Our target is a SWIM-type domain-containing protein from Orbiculariae, possibly just one domain of it: MNFIIEETIAQLVENIRSEYQENENLSEGTLSMLSYLFDFTATQALDLVDHRCVSHIVSPSGRELYKVQRNTSEFHICLKNSNYCTCPSFIFHVLKKEQFMCKHKLAVILSSAMGLCKEVQYSDETVTLMLVGE

We start from this 88-residue minibinder: REEAFRRLDRIFERVFEEYLREGGDNEEVLIRAMEEFSREFRRFMREMRREMGEEEFDEELERQLRFEYHMYLATLVVYYLLLRMRAQ

Backbone model:
């Protein structure tokens, strides 16, 4: 993956952090930038953010991951430092270069930037089981 | 296949570096960079088709390269918008 894309996203994310801290809202310009990069995935991710679907999970040893859950029957796990997600879009679209990231990972990035994640602590064992798909 | 993506990355890096050098917050500079990248991408696709032949340069590779190209164009536009916001 090219670092220029990643740096551009990082700068956009910092702009979102500042904007939301000041206004608790995102400007039309920011929404346009999200649409240029992510197309409809941006709309889907913002819906997950609006419904507070993202939990930031930390263990006592400092292991961390993110859980994205819309309803009680299904959730997906995202990693902090990669575009990995347990959802079908990661395997069928992201890995095949049809989509840059899934809506769950984008929702994690946006929720984190806006300070809207639910903060949750689980045991080291539980976090490990979530990482290996147990 | 990995070499094709590395070559496209290098093309974009050259275009992006020149875009920044010429004044990345200038709309005319952005438009010229997008036009240059489009020309370089078309040339690149012809070269890859010629070098790899139809069995190696299949529909999936072409689609993936076009996806990357569009991601790079979107990146130029977003980077320009971010620079413009800071210049004001």
């Amino acid at each position: 993956m090219n670092f220029i894309i990643e740096e551009t996203i990082a700068q956009l994310v910092e702009n979102i952090r500042s904007e939301y801290q000041e206004n608790e809202n995102l400007s039309e310009g920011t929404l346009s930038m999200l649409s240029y990069l992510f197309d409809f995935t941006a709309t889907q991710a913002l819906d997950l953010v609006d419904h507070r679907c993202v939990s930031h999970i930390v263990s006592p040893s400092g292991r961390e991951l993110y859980k994205v859950q819309r309803n009680t029957s299904e959730f997906h796990i995202c990693l902090k430092n990669s575009n990995y997600c347990t959802c079908p879009s990661f395997i069928f679209h992201v890995l095949k270069k049809e989509q840059f990231m899934c809506k769950h990972k984008l929702a994690v990035i946006l929720s984190s930037a806006m300070g809207l994640c639910k903060e949750v602590q689980y045991s080291d064992e539980t976090v490990t089981l979530m990482l290996v798909g147990e | 296949r990995e070499e094709a993506f590395r070559r496209l990355d290098r093309i974009f890096e050259r275009v992006f570096e020149e875009y920044l050098r010429e004044g990345g917050d200038n709309e005319e500079v952005l438009i010229r960079a997008m036009e240059e990248f489009s020309r370089e991408f078309r040339r690149f696709m012809r070269e890859m088709r010629r070098e790899m032949g139809e069995e190696e340069f299949d529909e999936e590779l072409e689609r993936q390269l076009r996806f990357e190209y569009h991601m790079y164009l979107a990146t130029l536009v977003v980077y320009y918008l971010l620079l413009r916001m800071r210049a004001q």

The site has a helical face, including target residues I4, I5, T8, Q11, L12, M33, Y36 and L37, and a loop running from K96 to F100. The binder's third helix lies across both, while its first helix reaches I4 and K97. Every structure and outcome I describe is a computational prediction, and none comes from an assay. Each trial makes one substitution in the best binder so far, which I call the parent sequence.

## Trial 1: Y72N

Binder Y72 hydrogen-bonds to target N2 and packs against N2 and I5. Y72N leaves an equally good binder in the prediction. Asparagine keeps the hydrogen bond and loses the packing, while neighbouring residues pick up target M1. The ring seems dispensable.

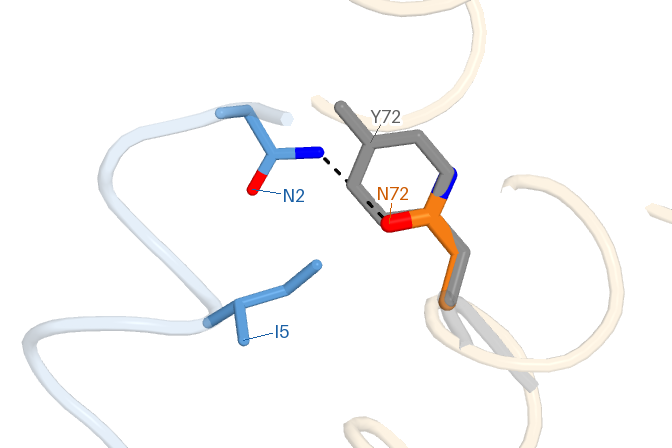
Y72N beside target N2 and I5, with the old side chain gray, the new one orange and target residues blue. Only one of the repeated predictions is pictured each time, with dashes for its possible hydrogen bonds; only those that persist from model to model count as bonds in the text.

## Trial 2: E13T

On the binder's first helix, E13 rests against target I4. E13T does not alter predicted binding. Threonine reaches I4 too, so this contact probably needs no charge.

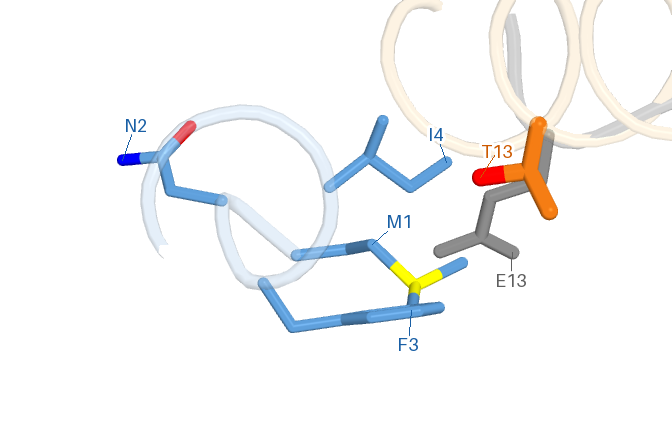
E13T with target residues M1 to I4.

## Trial 3: T75Y

Binder T75 sits among target I4, I5 and T8. If I had to sum up the prediction for T75Y, it'd be much worse. Tyrosine leaves I4 and extends to I9, L37 and F100, while binder M71 loses I5 and R63 trades its E98 salt bridge for backbone hydrogen bonds. The large ring likely crowds a space suited to a small side chain.

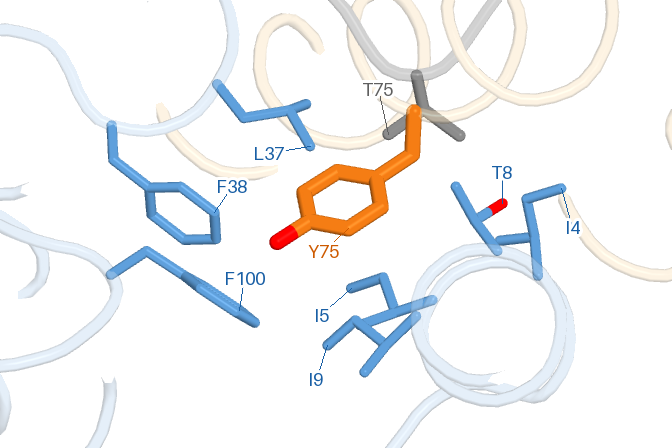
T75Y among target I4, I5, T8, I9, L37 and F100.

## Trial 4: V77K

Binder V77 packs against target Y36. By the model's reckoning, V77K is a stronger binder than the parent sequence. Lysine keeps that contact, and binder V78 now touches Y36 as well. Perhaps the long, flexible chain lies better along the aromatic ring. We carry V77K forward.

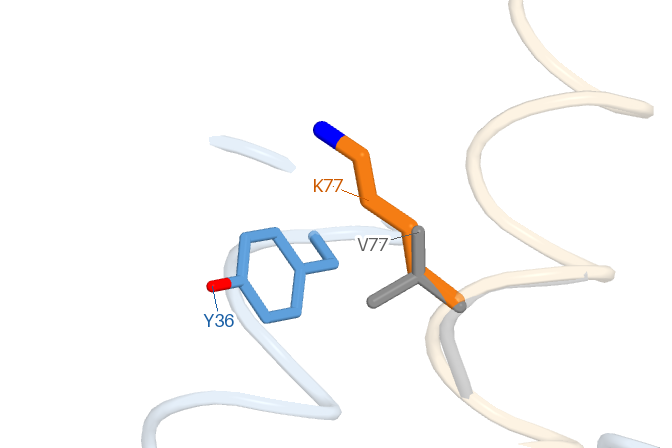
V77K next to target Y36.

## Trial 5: F5Y

Binder F5 leans on K97 in the target's loop. Predicted binding by F5Y resembles that of the parent sequence. Tyrosine makes the same contact, suggesting that the added hydroxyl neither helps nor interferes.

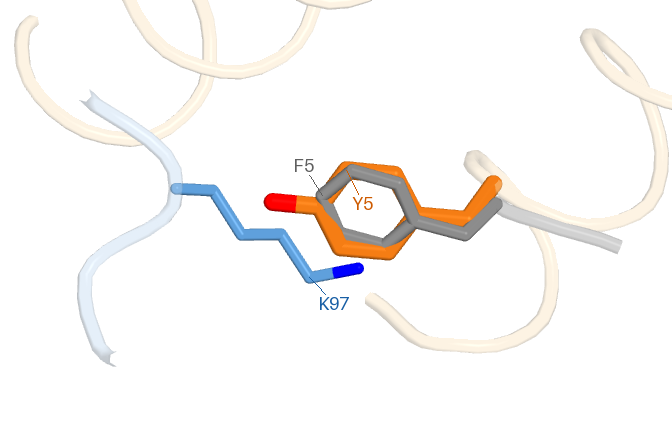
F5Y next to target K97.

## Trial 6: F67H

Binder F67 lies along the target loop from K97 to F100. With F67H, computed binding comes out about equal to the parent's. Histidine still packs on E98, Q99 and F100, and hydrogen-bonds to the K97 backbone. That may offset changes nearby, including the loss of binder E68's salt bridge.

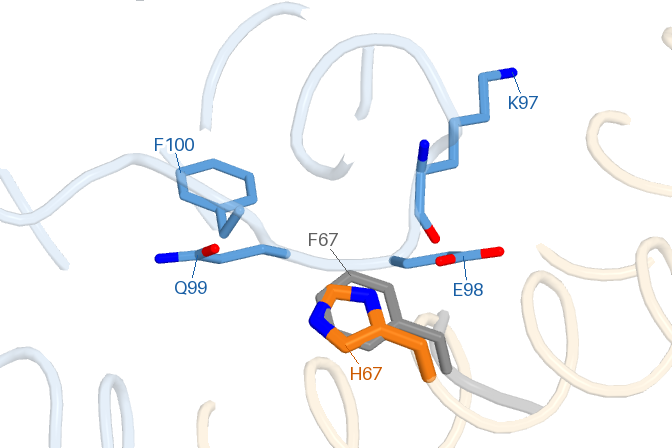
F67H along target K97, E98, Q99 and F100.

## Trial 7: F16I

Back on the first helix, binder F16 packs against target I4. F16I leaves a far weaker binder in the model. Isoleucine still touches I4, so the contacts alone don't explain the drop. I suspect the smaller side chain fills the space less well.

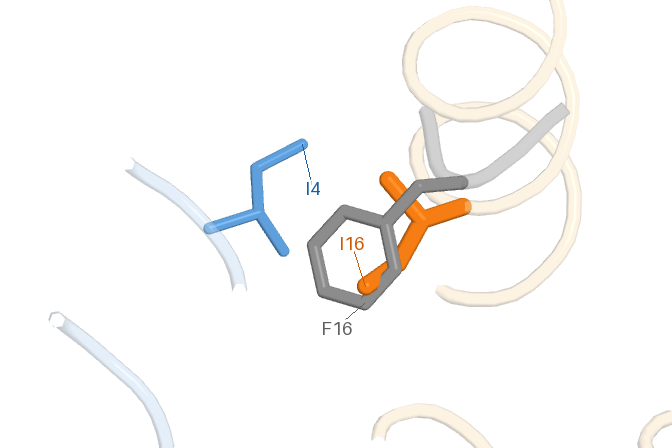
F16I beside target I4.

## Trial 8: F16L

Now leucine takes the place of F16 against target I4. F16L sharply reduces predicted binding. Leucine also reaches I4, but binder T75 loses I4 and I5, and the E68 salt bridge goes. Taken with isoleucine, this suggests that the position needs phenylalanine's size or flat shape, beyond being hydrophobic.

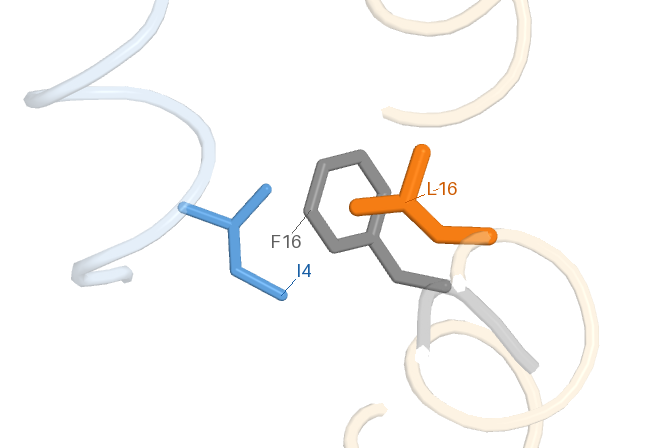
F16L beside target I4.

## Trial 9: E68A

Binder E68 forms a salt bridge with target K97. In a word, the prediction for E68A is neutral. Alanine makes no steady contact with the target, so this parent can apparently spare the charge pair.

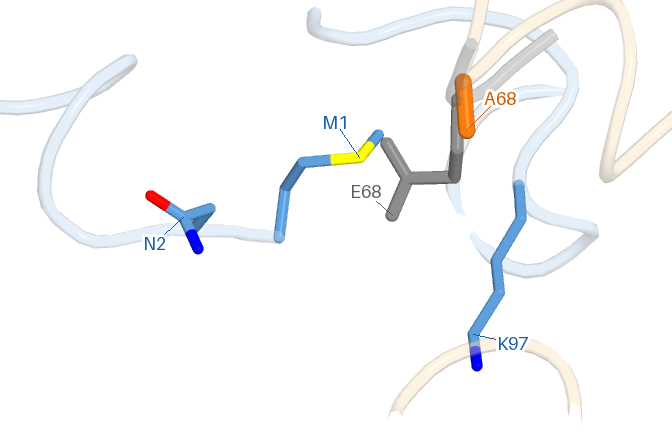
E68A with target M1, N2 and K97.

## Trial 10: Y72A

We return to binder Y72, with its hydrogen bond to target N2 and its packing on N2 and I5. The model rates Y72A as good a binder as the parent sequence. Alanine only grazes I5, while binder F12 picks up N2. Even the hydrogen bond appears optional.

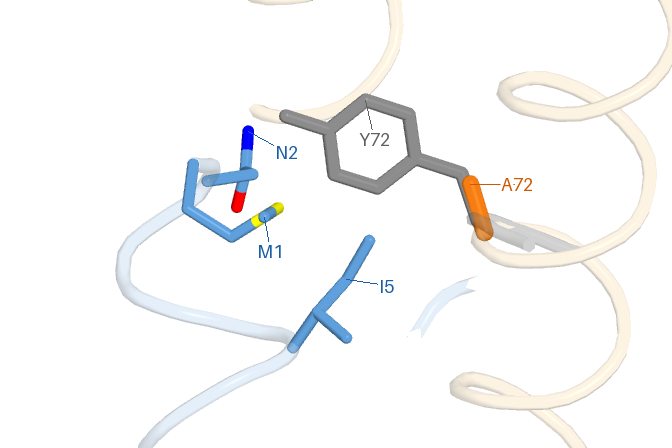
Y72A with target M1, N2 and I5.

## Trial 11: L82S

Binder L82 nestles among target Q11, L12, N15 and M33. Predicted binding by L82S trails far behind the parent's. Serine keeps only a faint touch on M33, and some contacts with I4 and K97 disappear too. A small polar residue probably leaves this partly hydrophobic patch unfilled.

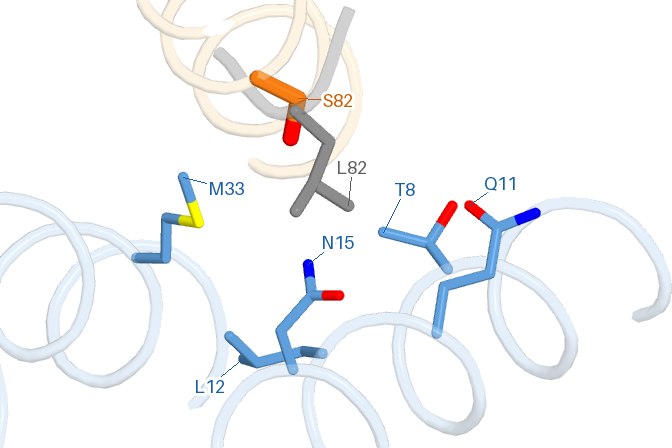
L82S among target T8, Q11, L12, N15 and M33.

## Trial 12: V78H

Binder V78 packs against target T8, M33, Y36 and L37. With V78H, computed binding comes out much weaker than for the parent sequence. The model cannot place this variant with confidence, so I have no new contacts to describe. Histidine is plausibly too bulky and polar for these mostly hydrophobic surroundings.

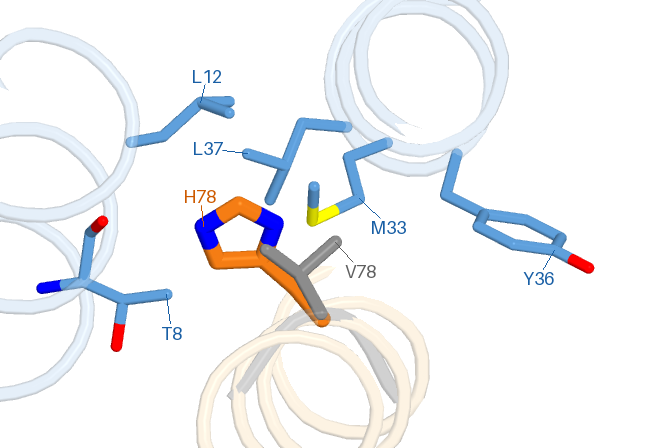
V78H, overlaid on the parent's pose, with target T8, L12, M33, Y36 and L37.

## Trial 13: M71L

Binder M71 touches target I5 on the helical face and F100 in the loop. M71L leaves a stronger binder in the prediction. Leucine keeps both partners, and binder R63 gains a hydrogen bond to the K97 backbone. The branched, less flexible side chain may fit more snugly. M71L joins V77K in the parent sequence.

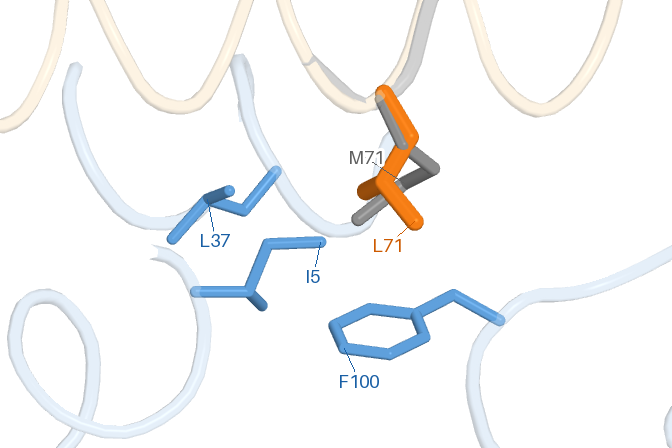
M71L with target I5, L37 and F100.

## Trial 14: R86K

Near the binder's C-terminus, R86 hydrogen-bonds to target Q11. R86K makes no real difference to modelled binding. Lysine keeps the bond, so either long, basic donor seems to serve.

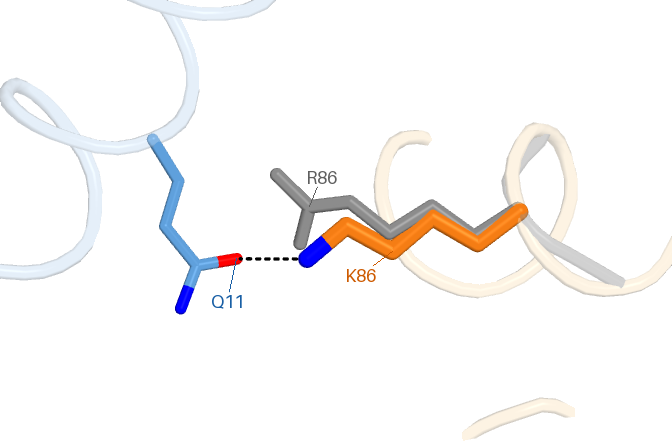
R86K next to target Q11.

## Trial 15: E68Q

Here glutamine replaces binder E68, the salt-bridge partner of target K97. My one-word summary of the prediction for E68Q is worse. Glutamine just brushes I5, and binder R63 loses its hydrogen bonds to the K96 and K97 backbone. Alanine gave up the salt bridge harmlessly, though in an earlier parent, so the lost charge is an incomplete explanation. The looser hold on the loop may matter more.

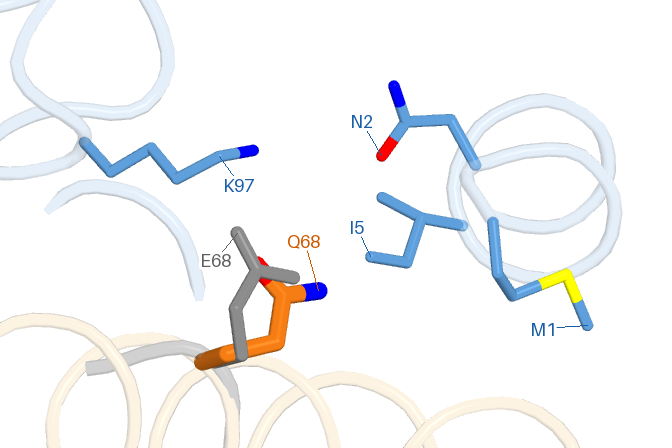
E68Q with target M1, N2, I5 and K97.

## Trial 16: Y79Q

Binder Y79 packs against target T8. By the model's reckoning, Y79Q matches the parent sequence. Glutamine keeps the packing and hydrogen-bonds to T8 and Q11, but binder R86 lets go of Q11 and T75 loses I4. The gains and losses may simply cancel.

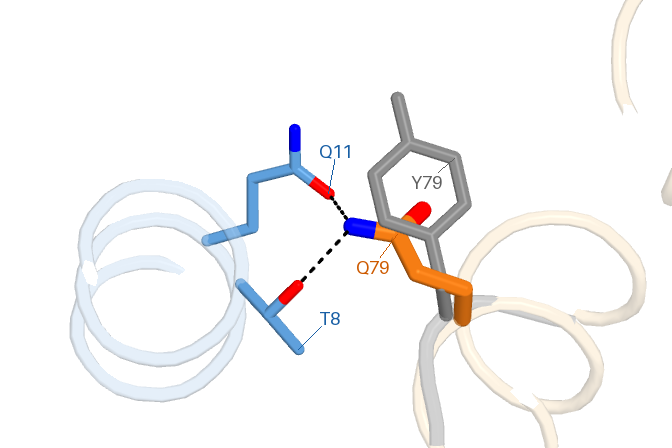
Y79Q with target T8 and Q11.

## Trial 17: A74G

The methyl group of binder A74 rests on target L37. Predicted binding by A74G falls short of the parent's. Glycine makes only slight contact with Y36 and L37, and binder E13 loses F3 and I4. Removing the methyl likely opens a gap, and glycine may also loosen the helix.

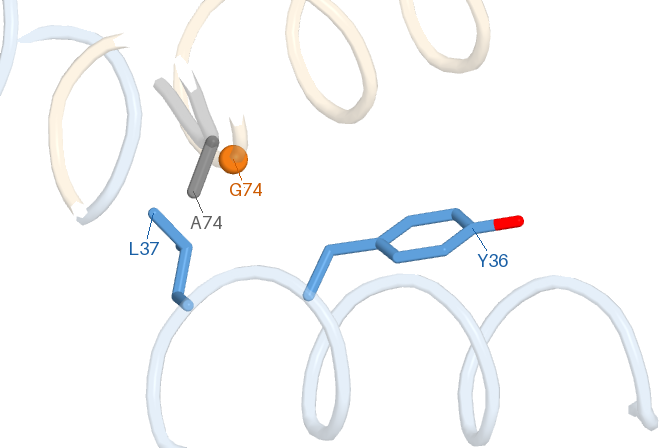
A74G with target Y36 and L37.

## Trial 18: Y72M

This time methionine replaces binder Y72 against target N2 and I5. With Y72M, computed binding comes out level with the parent's. Methionine hardly touches either residue, and binder D9 hydrogen-bonds to N2 in place of E13. Nearby residues seem able to look after N2, which fits the tolerance for asparagine and alanine.

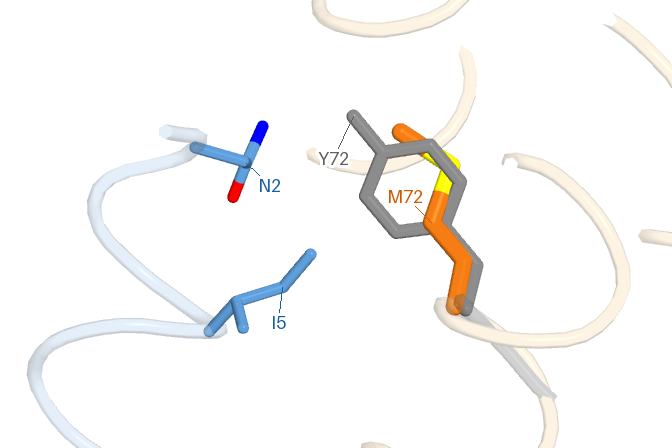
Y72M with target N2 and I5.

## Trial 19: M85K

Binder M85 lightly touches target N15, E19 and M33. M85K leaves a weaker binder in the prediction. Lysine gains a hydrogen bond to N15 and a salt bridge with E19, so the new contacts don't explain the result. Perhaps these bonds fail to repay the cost of pulling a charged group away from water.

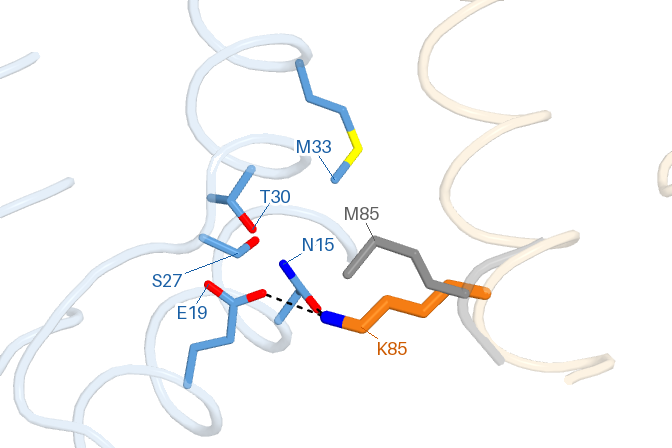
M85K with target N15, E19, S27, T30 and M33.

## What this target wants

The best design carries M71L and V77K, and is predicted to bind better than the start, with a confidently modelled interface: REEAFRRLDRIFERVFEEYLREGGDNEEVLIRAMEEFSREFRRFMREMRREMGEEEFDEELERQLRFEYHLYLATLKVYYLLLRMRAQ

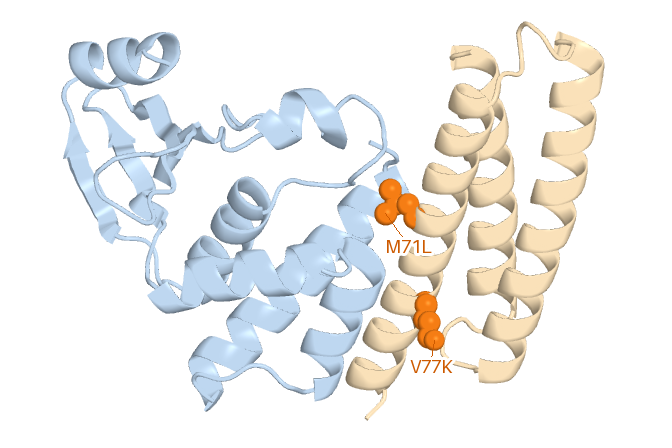
The final complex, with the target pale blue, the binder pale orange and the substituted side chains as orange spheres.

The predictions favor close, well-sized packing, mostly along the binder's third helix. They prefer leucine at 71 against target I5 and F100, alanine at 74 on L37, and a small residue such as threonine at 75. They also favor compact, hydrophobic valine at 78 against M33 and L37, leucine at 82 by L12 and M33, and lysine at 77 along Y36. On the first helix, phenylalanine at 16 is the choice against I4.

Binder positions 5, 13, 67, 72, 79 and 86 accept the alternatives tried, and 68 takes alanine but does worse with glutamine. The predictions argue against bulk at 75 or 78, smaller side chains at 16, 74 or 82, and lysine at 85. Against this target, they reward a good fit more reliably than an added hydrogen bond or salt bridge.